User: The target is a DUF4326 domain-containing protein.

Target sequence: MCRILNKRTGTHDGAVYIGRGSKWGNPFVIGKDGTRAEVIEKYGRWLADQHLLLRSLDELHDRDLLCFCAPLACHGDLLKTLANANRRERVEWWRKVKAAA

Starting minibinder: MKKKKKKPSEEEEEIEEDLEEIAEFFARQLKKSGGKGPREILQELRDALEMFFGDEEERSALYRKALKLIKARLKA

Predicted structure:
Amino acid sequence: MCRILNKRTGTHDGAVYIGRGSKWGNPFVIGKDGTRAEVIEKYGRWLADQHLLLRSLDELHDRDLLCFCAPLACHGDLLKTLANANRRERVEWWRKVKAAA
Amino acid sequence: MKKKKKKPSEEEEEIEEDLEEIAEFFARQLKKSGGKGPREILQELRDALEMFFGDEEERSALYRKALKLIKARLKA
Repeated sequence: MCRILNKRTGTHDGAVYIGRGSKWGNPFVIGKDGTRAEVIEKYGRWLADQHLLLRSLDELHDRDLLCFCAPLACHGDLLKTLANANRRERVEWWRKVKAAA
Repeated sequence: MKKKKKKPSEEEEEIEEDLEEIAEFFARQLKKSGGKGPREILQELRDALEMFFGDEEERSALYRKALKLIKARLKA
């Protein structure tokens, strides 16, 4: 239903841009800050401290998300999960991330 | 946090469960030395309640409940 779309592949009517330059962008750079998997993990820990972004998650609910990463794994996978999660699921994610830090 | 409303008793139960989890986390953060100071930790609590429970909930009442739960855990 909700998809992560690649900005380079055409139609993105109604999609929300989540890549670099947007508030949702991953501030960690592959190579500089680690592998693809490592920067995605760093994004999750960083996002758990971004209270204004977390309050805005409903902006992404039931929306297609647009970046340059698809079909490769990226920070959008987490954003999609949280945007479509209920309150209990978001609290559980947040608690787990904070406990691991 | 736009979900269809549940029965009031079910919604209250979910709120209580989530509040207990949040209070436990913040109590542990307050017990840690060398970390964030108490003022920053309590600001994070206020932000978390605002995000997870919404403005239409009685946020001041939830904050007071959370503080009571935190104080109880700090005494244990």

Advisor: Every structure and binding verdict here is predicted from a modeled interface, not measured.

User: What do the binder mutations E50Q and F53Q do?

Advisor: The starting design has no reliable placement on the target, so its Glu50 and Phe53 have no assignable contacts. The candidate ranks lower. Its placement is also uncertain, so contacts cannot explain why.

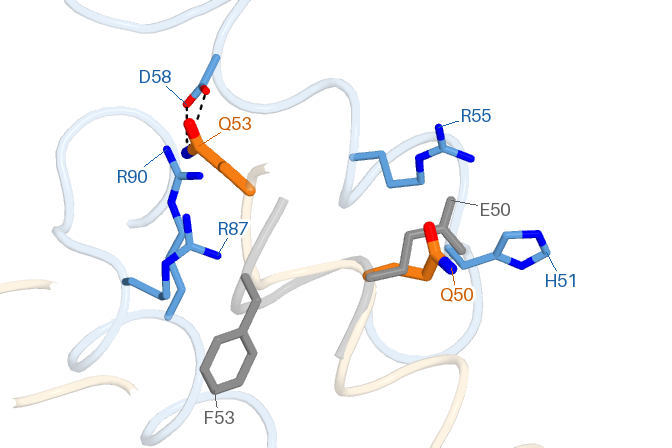
E50Q and F53Q near target His51, Arg55, Asp58, Arg87 and Arg90, with old side chains gray, new ones orange and target residues blue. Each close-up shows one of several predicted models, with close polar atoms joined by dashes; some don't hold up in repeat predictions, and the text doesn't count them.

User: What about I22M with F52N?

Advisor: Binder Ile22 in helix 1 and Phe52 in helix 2 likewise have no known partners. The calculation disfavors the pair, again without a trustworthy pose to interpret. The starting design remains the parent.

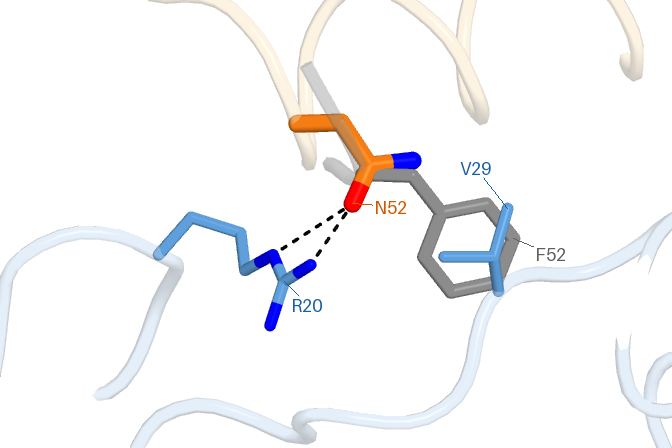
F52N in overlaid binders, near target Arg20 and Val29.

User: And M1N with A48T?

Advisor: Neither Met1, at the binder's tip, nor Ala48, in helix 2, has defined contacts. This candidate ranks higher and becomes the parent. Thr48 rests against target Trp94, while Asn1 grazes target Asp62. Threonine's extra bulk may help it meet the indole ring, though neither mutation is tested alone.

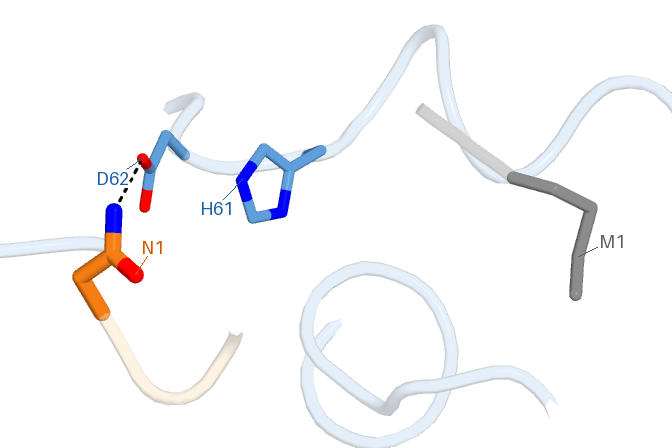
M1N in overlaid binders, near target His61 and Asp62.

User: How do F25Y and E50D fare?

Advisor: In the parent, Phe25 lies against target Trp94 and Lys98, and Glu50 packs and forms a salt bridge with target Arg55. The ranking is essentially unchanged, so the parent stays. Tyr25 keeps both partners and Asp50 keeps the bridge, suggesting that these conservative swaps preserve the relevant chemistry.

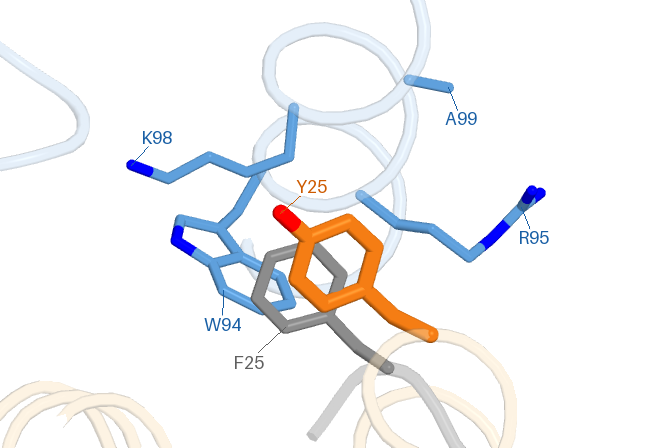
F25Y beside target Trp94, Arg95, Lys98 and Ala99.

User: What happens with K7F and D18I?

Advisor: Binder Lys7, in a loop, has no lasting contact, while Asp18 in helix 1 forms a salt bridge with target Arg87 and leans on Arg88. The pair is predicted to destabilize the complex. Phe7 finds no partner, and Ile18 touches target Arg87, Arg88 and Val91. Nonpolar packing probably cannot replace a negative charge beside these arginines.

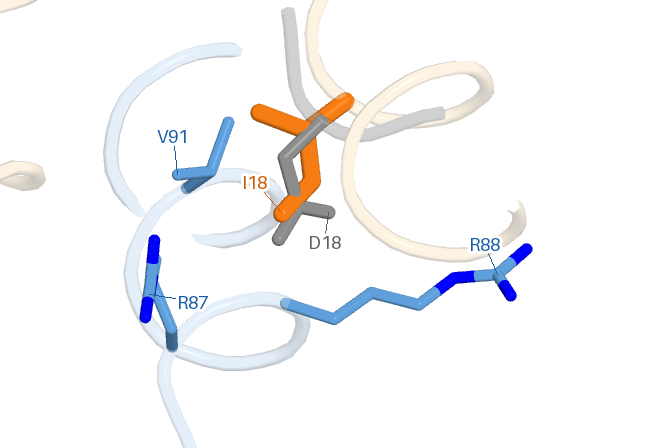
D18I beside target Arg87, Arg88 and Val91.

User: What about E21I with E57K?

Advisor: Binder Glu21 in helix 1 forms a salt bridge with target Arg95, and Glu57 in helix 3 has no regular partner. The calculation strongly favors this candidate, and both mutations carry forward. Ile21 settles against target Val91, Glu92 and Arg95, while Lys57 stays unengaged. Added packing or removal of an acid near target Glu92 may help, but the binder's overall charge shifts too, so the credit cannot be divided.

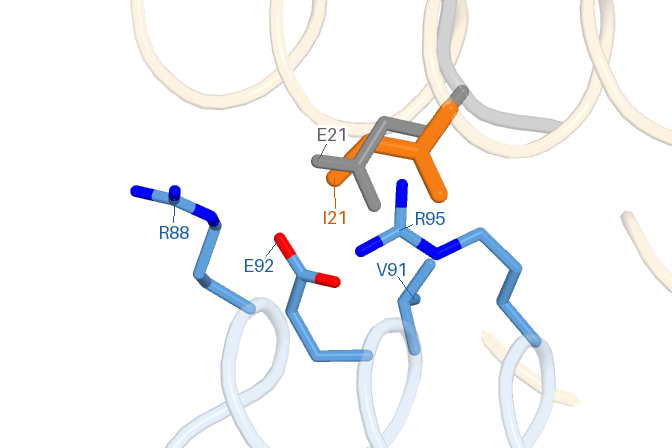
E21I among target Arg88, Val91, Glu92 and Arg95.

User: And D18S with F53A?

Advisor: Binder Asp18 pairs with target Arg87 and touches Arg88, and Phe53, in the loop after helix 2, lies against that same Arg87. This candidate ranks far lower. Ser18 meets target Val91 instead, Ala53 hardly reaches Arg87, and binder Ile21, Met51 and Phe52 each lose some packing. Stripping both charge pairing and aromatic cover from the arginine likely unsettles the wider interface.

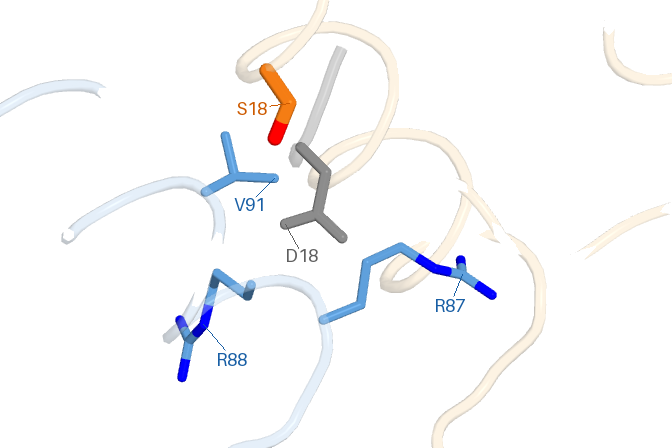
D18S beside target Arg87, Arg88 and Val91.

User: How do I21S and M51L compare with the parent?

Advisor: Binder Ile21 contacts target Val91, Glu92 and Arg95, and Met51 in helix 2 contacts target His51 and Leu54. The candidate ranks about level and is not kept. Ser21 hydrogen-bonds to target Glu92 and Arg95, while Leu51 retains methionine's partners and adds Arg55. Polar bonds may substitute for packing, so position 21 may not require a hydrophobic residue.

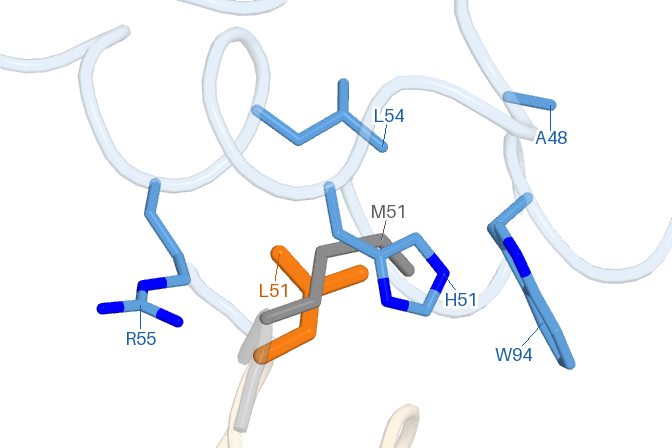
M51L among target Ala48, His51, Leu54, Arg55 and Trp94.

User: What do I21V and F25S do?

Advisor: Binder Ile21 covers target Val91, Glu92 and Arg95, with Phe25 a turn away on target Trp94 and Lys98. The pair is disfavored by the calculation. Val21 loses target Glu92, and Ser25 touches target Trp94 but loses Lys98. Since position 21 tolerates serine in another candidate, the missing aromatic ring is the likelier cause.

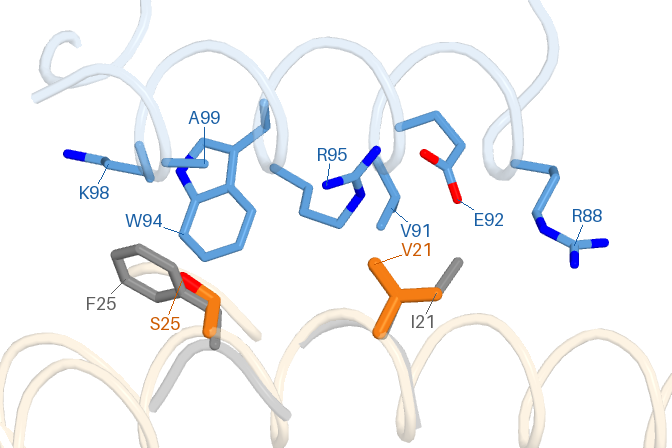
I21V and F25S near target Val91, Glu92, Trp94, Arg95 and Lys98.

User: What about K3Q with A61R?

Advisor: Neither Lys3 in the binder's opening loop nor Ala61 in helix 3 holds a contact with the target. The pair is predicted to stabilize the complex and joins the parent. Gln3 and Arg61 make no lasting contacts either, leaving the gain unexplained.

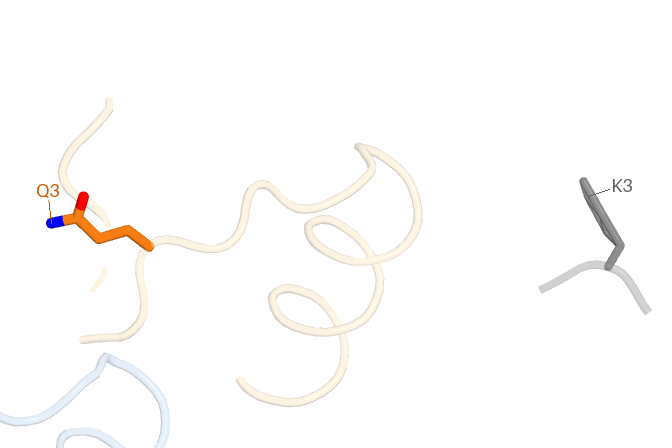
K3Q in overlaid binders, with no target residue close enough to draw.

User: And N1R with D18Q?

Advisor: In this parent, Asn1 brushes target Asn86, and Asp18 forms salt bridges with target Arg87 and Arg88. The calculation strongly disfavors the change. Gln18 touches both arginines and hydrogen-bonds to Arg87, but carries no charge. Arg1 gains a salt bridge to target Asp58 and a backbone hydrogen bond with His61, yet sits near the target's positive Arg90. That repulsion may contribute, though lost charge pairing fits all the Asp18 replacements so far.

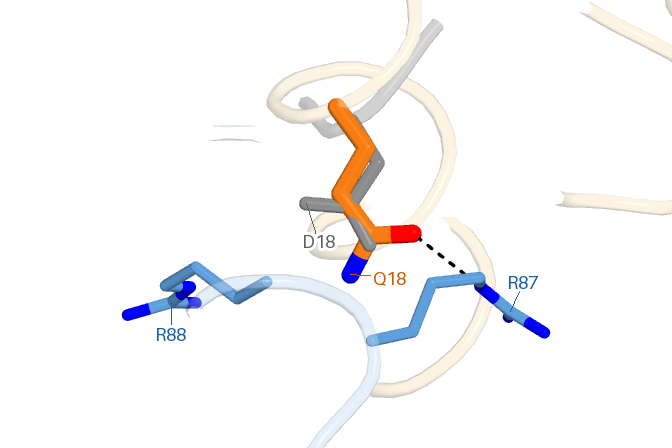
D18Q beside target Arg87 and Arg88.

User: What happens with I22M and F26N?

Advisor: From binder helix 1, Ile22 meets target Val91 and Phe26 meets target Trp94. The predicted destabilization is large, and the binder can no longer be placed reliably. Losing hydrophobic cover on this patch is a plausible cause, but there are no dependable new contacts to check.

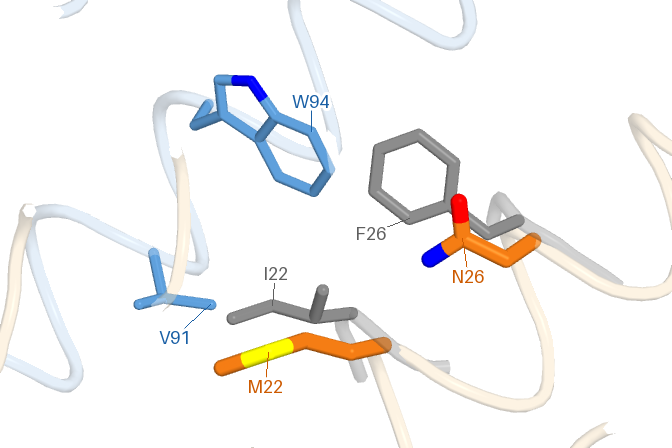
I22M and F26N laid onto the parent's pose, near target Val91 and Trp94.

User: How about I15Q with M51Q?

Advisor: Binder Ile15 only skims target Arg87, while Met51 rests on target His51 and Leu54. The calculation has no real preference, so the parent stands. Gln15 remains marginal, and Gln51 reaches target His51, Leu54 and Arg55. Position 51 seems to accept polar and nonpolar side chains of similar size.

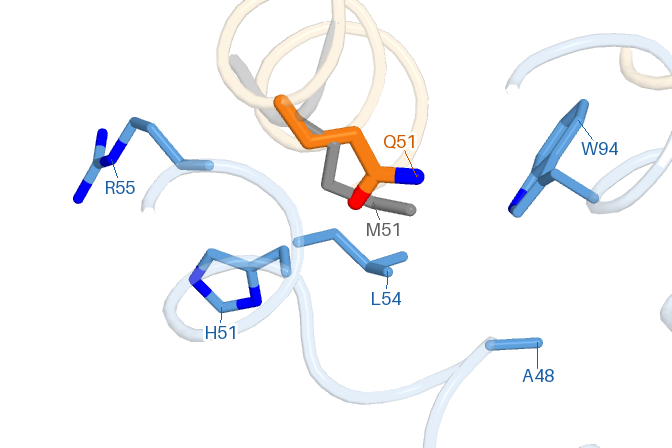
M51Q among target Ala48, His51, Leu54, Arg55 and Trp94.

User: And D47E with E50F?

Advisor: In binder helix 2, Asp47 just reaches target His51, and Glu50 forms a salt bridge with target Arg55. The result is roughly a tie, and neither mutation is kept. Glu47 hydrogen-bonds to target His51, while Phe50 lies against target Leu52 and Arg55, with a backbone hydrogen bond to the latter. These contacts may offset the lost bridge.

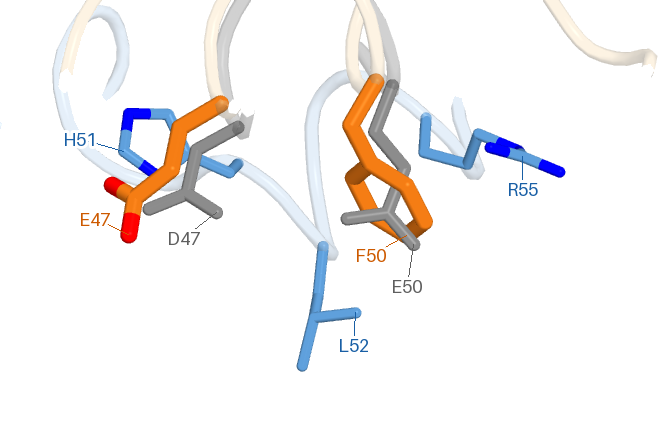
D47E and E50F near target His51, Leu52 and Arg55.

User: What do E17T and F52M do?

Advisor: Binder Glu17 forms a salt bridge with target Arg88, and Phe52 nestles among target Arg87, Arg90, Val91 and Trp94. The candidate ranks below the parent. Thr17 touches target Arg88 without pairing charges, and Met52 loses target Arg87. Either the missing acid or the missing ring could be responsible.

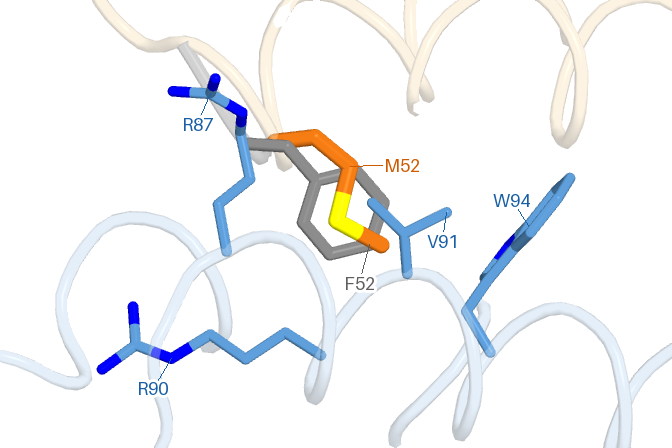
F52M among target Arg87, Arg90, Val91 and Trp94.

User: What about N1D with E14F?

Advisor: Binder Asn1 grazes target Asn86, and Glu14 in helix 1 grazes target Arg87 and Arg88. This pair is disfavored by the calculation. Asp1 has no stable partner, and Phe14 stays at the fringe of the same arginines, so the contacts offer little explanation.

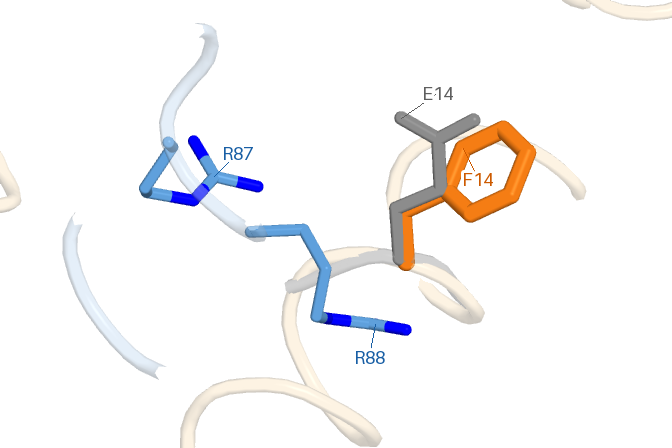
E14F near target Arg87 and Arg88.

User: Which design ranks highest overall?

Advisor: The one carrying M1N, K3Q, E21I, A48T, E57K and A61R, which ranks far above the start and has a confidently predicted interface.

Its sequence: NKQKKKKPSEEEEEIEEDLEIIAEFFARQLKKSGGKGPREILQELRDTLEMFFGDEKERSRLYRKALKLIKARLKA

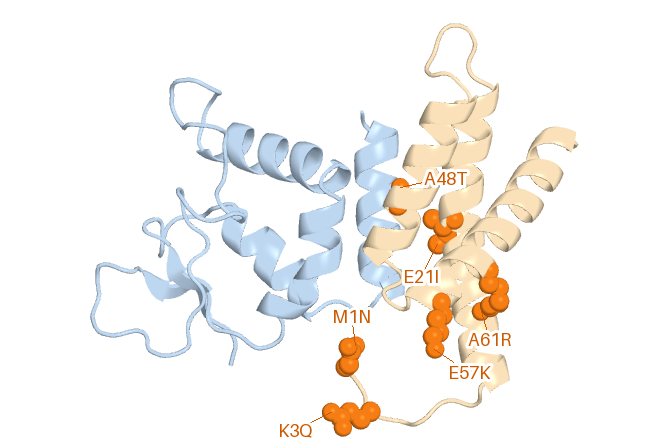
The final complex, with the target pale blue, the binder pale orange and side chains that differ from the start as orange spheres.

User: What does this target want from a binder?

Advisor: The predictions favor hydrophobic cover around target Val91 and Trp94, supplied by binder Ile21, Ile22, Phe25, Phe26 and Phe52, with Thr48 alongside. They also favor acids facing target Arg87 and Arg88, especially binder Asp18 and possibly Glu17, with the binder's Phe53 ring lying against Arg87.

Other binder positions look more permissive: 21 takes isoleucine or serine, 25 phenylalanine or tyrosine, 50 an acid or phenylalanine, and 51 methionine, leucine or glutamine. Because the mutations come in pairs, these preferences are inferences. The predictions argue against neutralizing Asp18 or trading the aromatic rings at 25, 26, 52 and 53 for smaller or polar nonaromatic side chains.